Client: My target is Rpo11, a DNA-directed RNA polymerase subunit from Nitrososphaerota: MKAELENYKSNEVNLNVSEDISILYIVQHELLNQKEVEFAGVVLKHQLKEDFSFRIVTKKSKPLDVLHKALQSSSDNAVKVKEMIESEINKEKSAGSA

The starting binder is a nanobody: QVQLVESGGGLVQPGGSLRLSCAASGFTISDYTTTWVRQAPGKGPEWIATILRSGSTYYDDSTKGRFTISRDNAKNTLYLQMTSLKPEDTALYYCAKGRGKRSFDLGGADYYRGPGTQVTVSS

Computed backbone of the complex, before any changes:
């Protein structure tokens, strides 16, 4: 996993990311839930290398602040799914003991 | 129905210029981020330029300074002005928009595009 800052301005950031595109789509989804995000886009830079350009444009907020919030939300959602699955596993264990 | 129809391609000599047009219907072009993409034979699609709803523009490094994206909201039309054309610019050029107004993803399949217009740069 690799992410490198390629360009940064007051309302705009571009990141080069070597990662599974599905992770970028998860983060993009959370970015687009924020009204401060004017644009979030994923562009494949090299098809065989899985190198992506990830661009974020904001209205007023710092782009890295909105990205951090989106990353936090993505992480929180993963934890919620984990807890729901573990709860169902525990119900099965309890039902099997009874 | 969302439709995008490109025109203005053709055969041009190296160093020449072309202006591509993309007529949009079924949506208001100024409400969406819209993008030019090209694809040469045997290669994957290559992002060229994007214009945001705000009018802000972004370009790939390989065509920066030679190509200009713009739009005419009254005509609901996106443009790509190409100058200093090189043989390496030979490709099928198409315009695209994502499902969302504020996004575009050239790594996935979830976008609308036109059939494209062929640009051939040859001596």
């Amino acid at each position: 996993m690799k992410a490198e800052l390629e360009n940064y301005k007051s309302n705009e950031v571009n990141l080069n990311v070597s990662e599974d595109i599905s992770i970028l789509y998860i983060v993009q989804h959370e970015l687009l839930n924020q009204k401060e995000v004017e644009f979030a886009g994923v562009v494949l830079k090299h098809q065989l290398k899985e190198d992506f350009s990830f661009r974020i444009v904001t209205k007023k907020s710092k782009p890295l602040d909105v990205l951090h919030k989106a990353l936090q939300s993505s992480s929180d959602n993963a934890v919620k799914v984990k807890e729901m699955i573990e709860s169902e596993i525990n119900k099965e264990k309890s039902a099997g003991s009874a | 129905q969302v439709q995008l129809v490109e025109s203005g391609g053709g055969l041009v000599q190296p160093g020449g210029s072309l202006r591509l047009s993309c007529a949009a219907s079924g949506f208001t072009i100024s409400d969406y981020t819209t993008t030019w993409v090209r694809q040469a034979p045997g290669k994957g699609p290559e992002w060229i330029a994007t214009i945001l709803r705000s009018g802000s523009t972004y370009y790939d490094d390989s065509t920066k300074g030679r190509f200009t994206i713009s739009r005419d909201n009254a005509k609901n039309t996106l443009y790509l002005q190409m100058t200093s054309l090189k043989p390496e610019d030979t490709a099928l050029y198409y315009c695209a928009k994502g499902r969302g107004k504020r996004s575009f993803d050239l790594g996935g399949a979830d976008y609308y595009r036109g059939p494209g217009t062929q640009v051939t740069v040859s001596s």

Where do they meet?

Consultant: Numbering each chain sequentially, the binder's CDR3 loop pairs with a target strand at Ala40 and Val42 and reaches the helix bearing Tyr25, Gln28 and Leu32. CDR1 and CDR2 sit around target Phe39 and Val57. All structures and binding outcomes here are computed predictions, not measurements.

Client: Binder Gly107 only grazes target Ile21, Tyr25 and Leu44. How does tyrosine in place of Gly107 affect the favourability of binding?

Consultant: It is predicted to go up, and this mutant becomes the working design. The ring rests against target Leu44 and Phe52, probably covering a hydrophobic patch that glycine leaves bare. Binder Leu106 shifts its packing from target Val43 to Leu44, and binder Gly108 loses its hydrogen bond to target Tyr25.

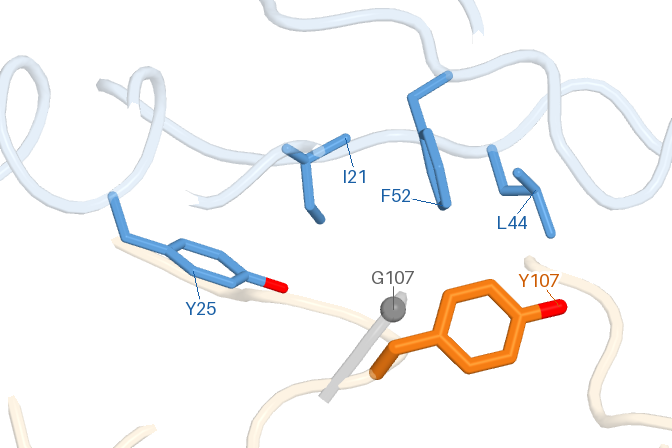
Tyrosine (orange) in place of Gly107 (gray), with target Ile21, Tyr25, Leu44 and Phe52 in blue. In every panel, a dashed line is a polar contact in that particular model; the text goes by what most predictions agree on, which may be fewer bonds.

Client: Binder Leu52 lies against target Phe39 and Val57. Is phenylalanine in its place an upgrade?

Consultant: No, it is a large predicted downgrade, with no reliable pose. The rigid ring may fit poorly where leucine's branched tip sits.

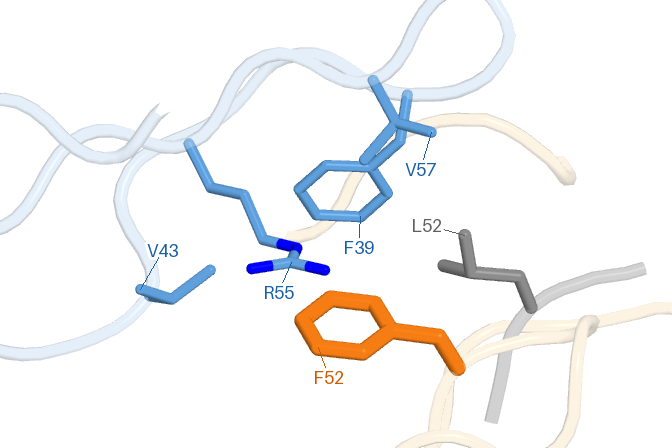
Phenylalanine in place of Leu52, with target Phe39, Val43, Arg55 and Val57.

Client: Binder Ser103 brushes target Gln28, Leu32, Phe39 and Ala40. Phenylalanine in its place would impair recognition: true?

Consultant: True, predicted recognition suffers badly. The binder cannot be placed with confidence, perhaps because this position has little room despite serine's light contact.

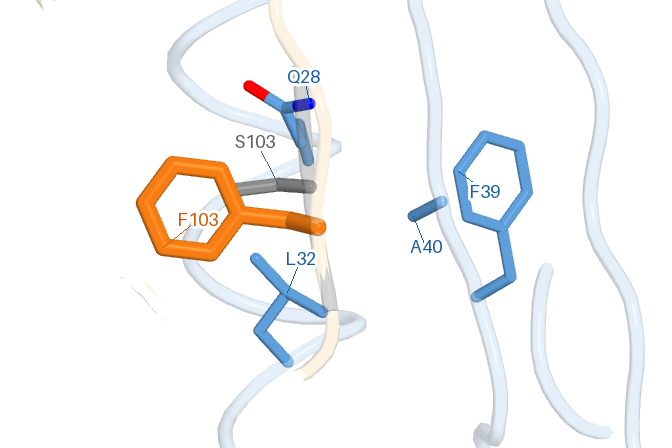
Phenylalanine in place of Ser103, with target Gln28, Leu32, Phe39 and Ala40.

Client: Binder Arg102 hydrogen-bonds to the target backbone at Leu32, Gln34 and Val37, leans on Leu32 and Glu38, and pairs backbones with Ala40. What does histidine in its place do to binding?

Consultant: Modelled binding becomes far less favourable, and the pose is uncertain. Histidine's ring may be unable to follow arginine's path to those backbone oxygens.

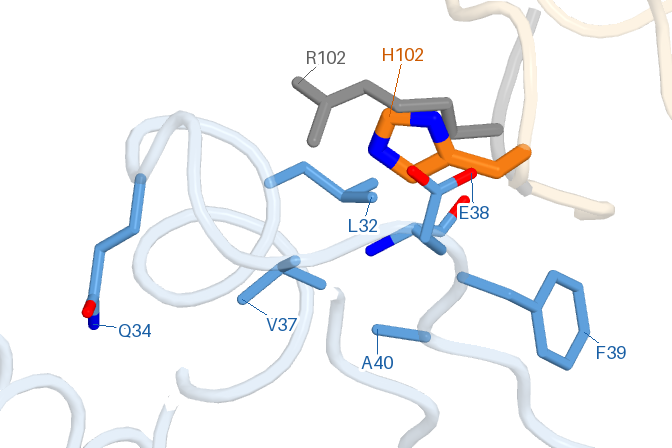
Histidine in place of Arg102, with target Leu32, Gln34, Val37 and Glu38.

Client: Is methionine in place of Ser103, lightly touching target Gln28 and Leu32, an upgrade?

Consultant: No, it is a predicted downgrade, though milder than phenylalanine. No dependable pose emerges; a flexible chain may ease the crowding without removing it.

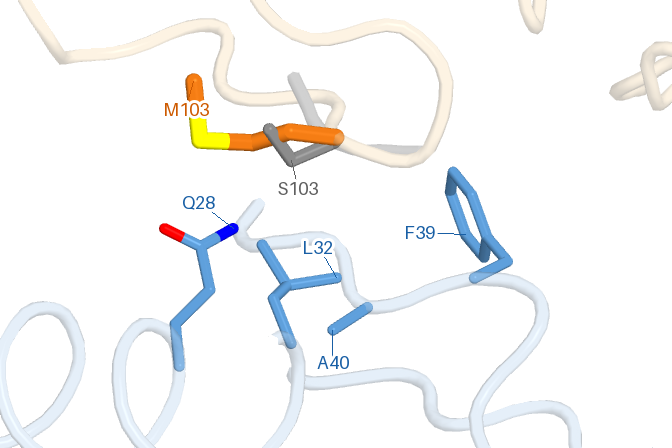
Methionine in place of Ser103, with target Gln28, Leu32, Phe39 and Ala40.

Client: Binder Ser54 just reaches target Glu38. Would tryptophan in its place impair recognition?

Consultant: Yes, severely, in the prediction. With no trustworthy pose, I can only infer that a bulky ring suits this acidic edge poorly.

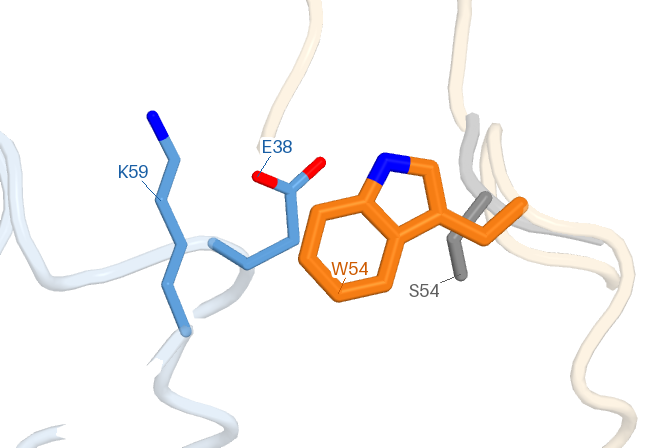
Tryptophan in place of Ser54, with target Glu38 and Lys59.

Client: How does binding respond to tryptophan in place of Arg102, with its bonds to the target backbone?

Consultant: Computed favourability drops sharply, leaving the pose unresolved. The broad ring is plausibly hard to accommodate where the target's helix ends.

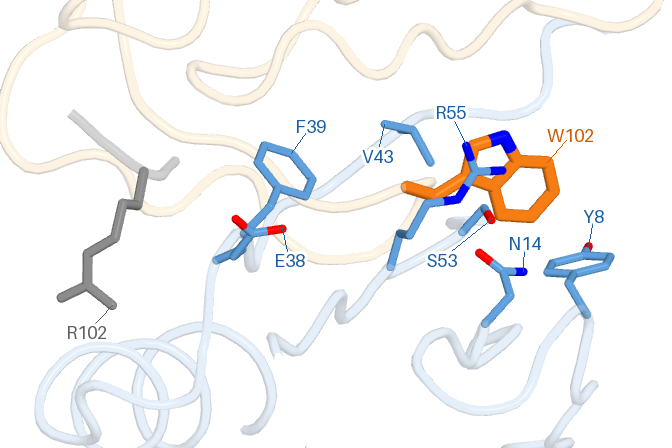
Tryptophan in place of Arg102, overlaid on the working design's pose, with target Glu38, Phe39, Val43 and Arg55.

Client: Is lysine in place of Arg102, facing the same backbone groups, an upgrade?

Consultant: No, it is a steep predicted downgrade without a convincing pose. Positive charge alone is apparently not enough.

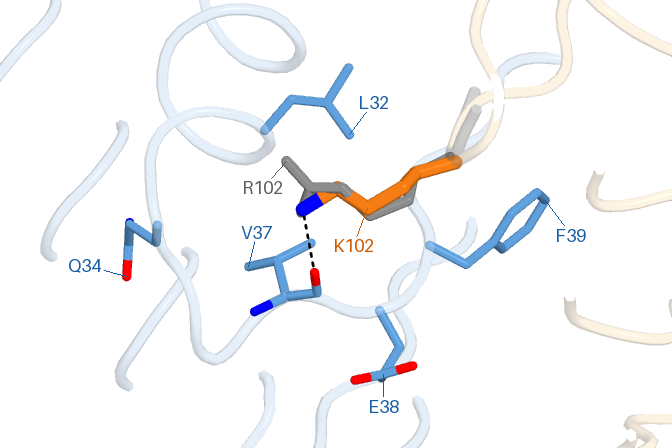
Lysine in place of Arg102, with target Leu32, Gln34, Val37 and Glu38.

Client: Glycine in place of Arg102, beside target Leu32 and Glu38, would impair recognition: true?

Consultant: True, modelled recognition is much poorer and the placement doubtful. Glycine offers no side-chain contacts and may loosen the loop.

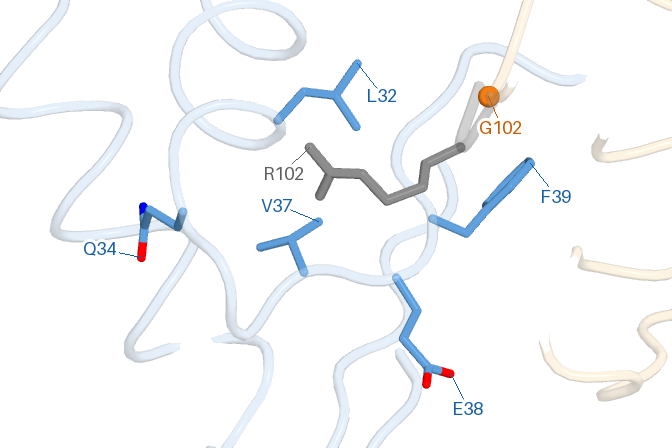
Glycine in place of Arg102, with target Leu32, Gln34, Val37 and Glu38.

Client: Binder Tyr58 sits against target Glu12 and Val57. How does leucine in its place affect binding?

Consultant: Predicted favourability rises, so Leu58 joins Tyr107 in the working design. Leucine contacts target Phe39 and Val57, suggesting that a compact hydrophobic group fits this patch better. Target Glu38 gains packing from binder Leu52 and a hydrogen bond from binder Ser54, while binder Leu106 stops packing against target Leu44.

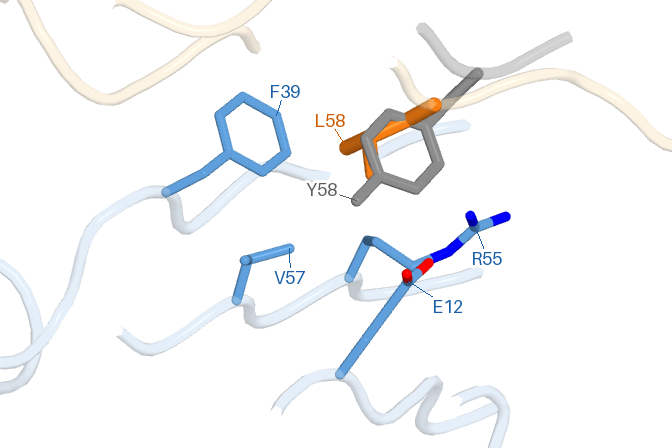
Leucine in place of Tyr58, with target Glu12, Phe39, Arg55 and Val57.

Client: Binder Leu52 now touches target Glu38, Phe39 and Val57. Is arginine in its place an upgrade?

Consultant: No, expected binding is far worse, with no credible pose. Despite the nearby glutamate, a long, charged chain probably sits badly on this largely nonpolar spot.

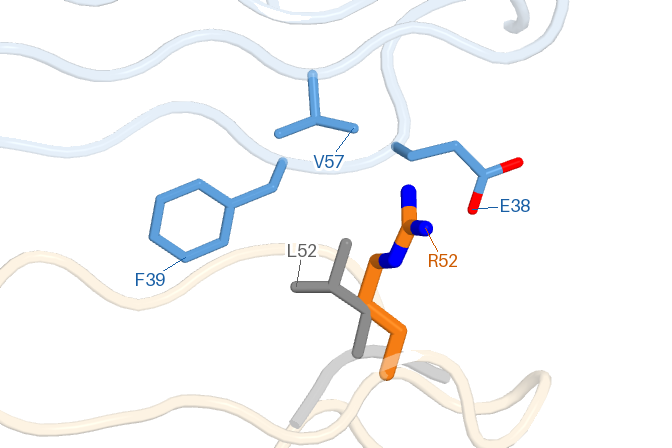
Arginine in place of Leu52, with target Glu38, Phe39 and Val57.

Client: Binder Arg102 still bonds to the target backbone at Leu32, Gln34 and Val37. Would asparagine in its place impair recognition?

Consultant: No, predicted recognition stays about steady, and the working design keeps arginine. Asparagine loses those bonds but retains packing against target Glu38 and backbone pairing with Ala40, while binder Tyr107 regains contact with target Phe52. A small amide may fit where rings and lysine do not, but the contacts don't fully explain it.

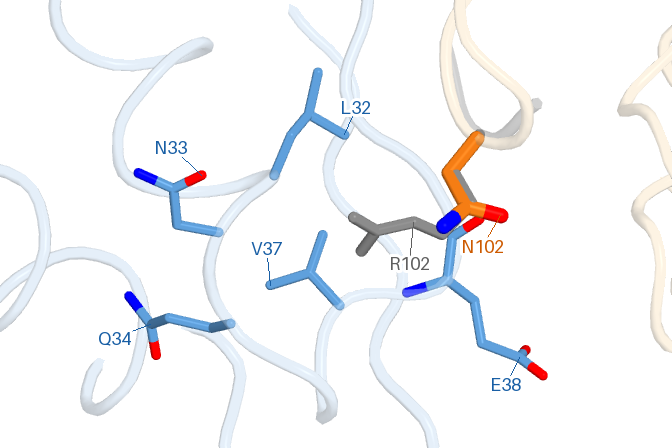
Asparagine in place of Arg102, with target Leu32, Asn33, Gln34, Val37 and Glu38.

Client: Binder Thr33, in CDR1, rests on target Phe39. What does alanine in its place do to the favourability of binding?

Consultant: It goes up in the prediction, and Ala33 enters the working design. Alanine still touches target Phe39, and binder Thr50 now does too. Binder Leu58 adds packing against target Arg55, and binder Asp105 against target Val42. The smaller side chain may let the surfaces settle closer.

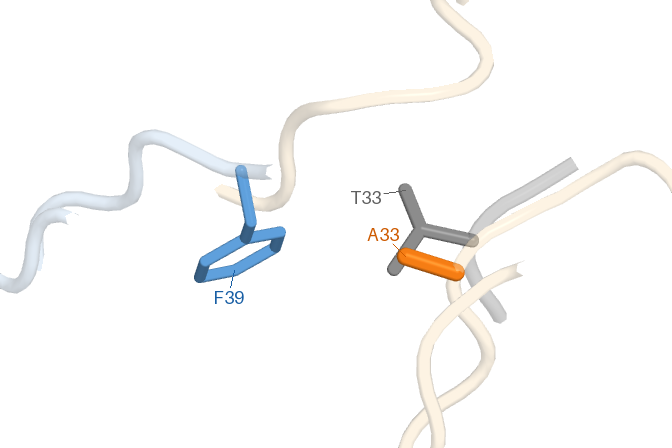
Alanine in place of Thr33, with target Phe39.

Client: Binder Phe104 contacts target Phe39 and pairs backbones with Val42. Is leucine in its place an upgrade?

Consultant: No, it is a predicted sideways move, so phenylalanine stays. Leucine preserves both interactions, suggesting that aromaticity is dispensable. Binder Asp105 trades hydrogen bonds to target Gln28 and Val42 for one to Tyr25, and binder Ser103 settles against target Leu32.

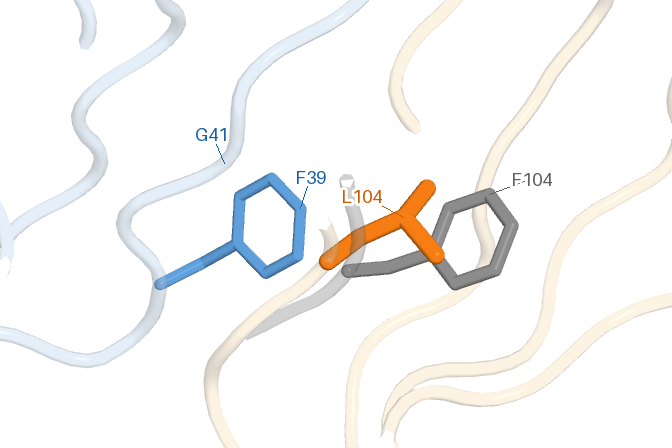
Leucine in place of Phe104, with target Phe39 and Gly41.

Client: With binder Leu58 and Ala33 present, Arg102 makes the same contacts as before. Would glycine in its place impair recognition now?

Consultant: Yes, predicted recognition again falls heavily. Backbone pairing with target Ala40 survives, but the side-chain contacts vanish. Although binder Tyr107 reaches target Lys45, other losses include the backbone bond from binder Leu106 to target Leu44, consistent with a loosened loop.

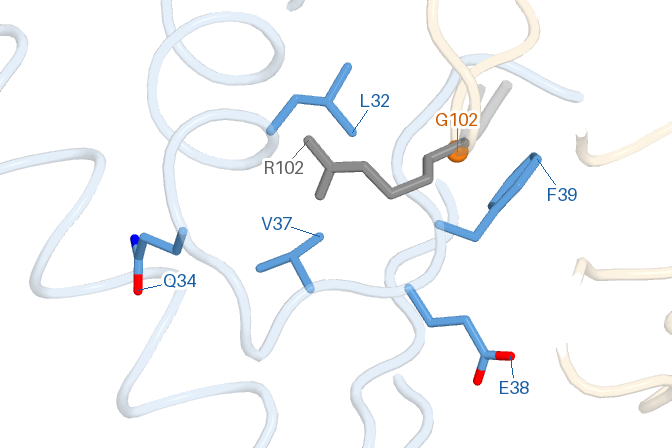
Glycine in place of Arg102, with target Leu32, Gln34, Val37, Glu38 and Phe39.

Client: Binder Leu106 pairs backbones with target Val42 and Leu44 and lies against Val43. How does asparagine in its place affect binding?

Consultant: Computed favourability goes down. Asparagine touches target Val43 and Leu44 and keeps the Val42 pairing, but bonds to the Leu44 backbone through its side chain instead. Elsewhere, binder Asp60 gains a salt bridge to target Arg55, while binder Asp105 loses its bond to target Gln28. A polar amide may be costly to bury on this hydrophobic stretch.

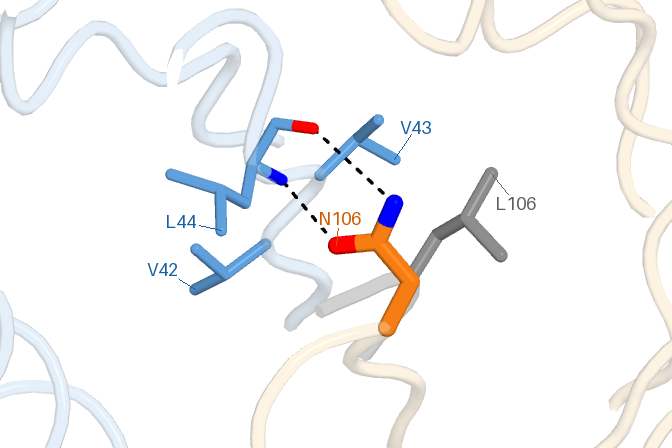
Asparagine in place of Leu106, with target Val42, Val43 and Leu44.

Client: Valine in place of Phe104, which engages target Phe39 and Val42, would impair recognition: true?

Consultant: True, modelled recognition weakens. Valine touches target Phe39 but loses the backbone bond to Val42, and binder Ser54 loses its backbone bond to target Glu38. Since leucine is tolerated, valine's shorter reach or its branching beside the backbone may be responsible.

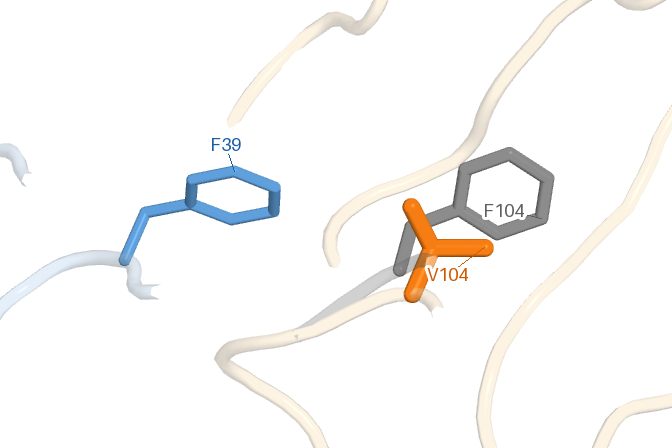
Valine in place of Phe104, with target Phe39.

Client: Which design comes out best?

Consultant: The one with tyrosine in place of Gly107, leucine in place of Tyr58 and alanine in place of Thr33. Its predicted binding is far better than the start's, with moderate confidence in the interface: QVQLVESGGGLVQPGGSLRLSCAASGFTISDYATTWVRQAPGKGPEWIATILRSGSTLYDDSTKGRFTISRDNAKNTLYLQMTSLKPEDTALYYCAKGRGKRSFDLYGADYYRGPGTQVTVSS

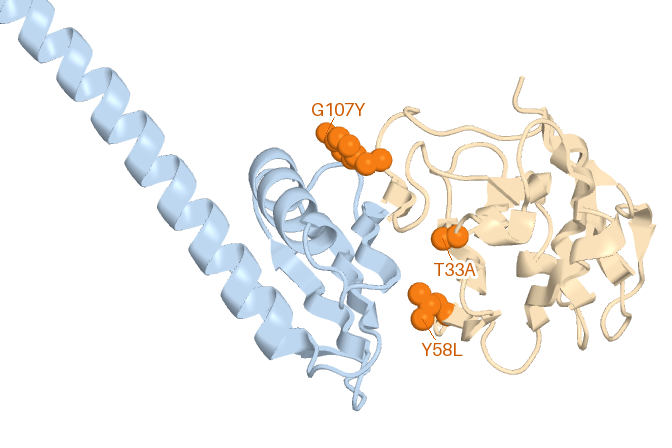
The whole complex, target pale blue and binder pale orange, with binder Ala33, Leu58 and Tyr107 as orange spheres.

Client: So what does this target want from a binder?

Consultant: The predictions favour a CDR3 whose backbone at 102, 104 and 106 pairs with target Ala40, Val42 and Leu44. Along that loop, they prefer arginine or asparagine at 102, a small serine at 103, phenylalanine or leucine at 104, leucine at 106, and tyrosine at 107 to cover target Ile21, Leu44 and Phe52. Around target Phe39 and Val57, they favour compact nonpolar side chains: binder Ala33, Leu52 and Leu58, with Ser54 bonding to target Glu38.

They argue against phenylalanine or arginine at binder position 52, bulk at 54 or 103, valine at 104 and asparagine at 106. At 102, they disfavour glycine, histidine, tryptophan and even lysine, so fit seems to matter more there than charge.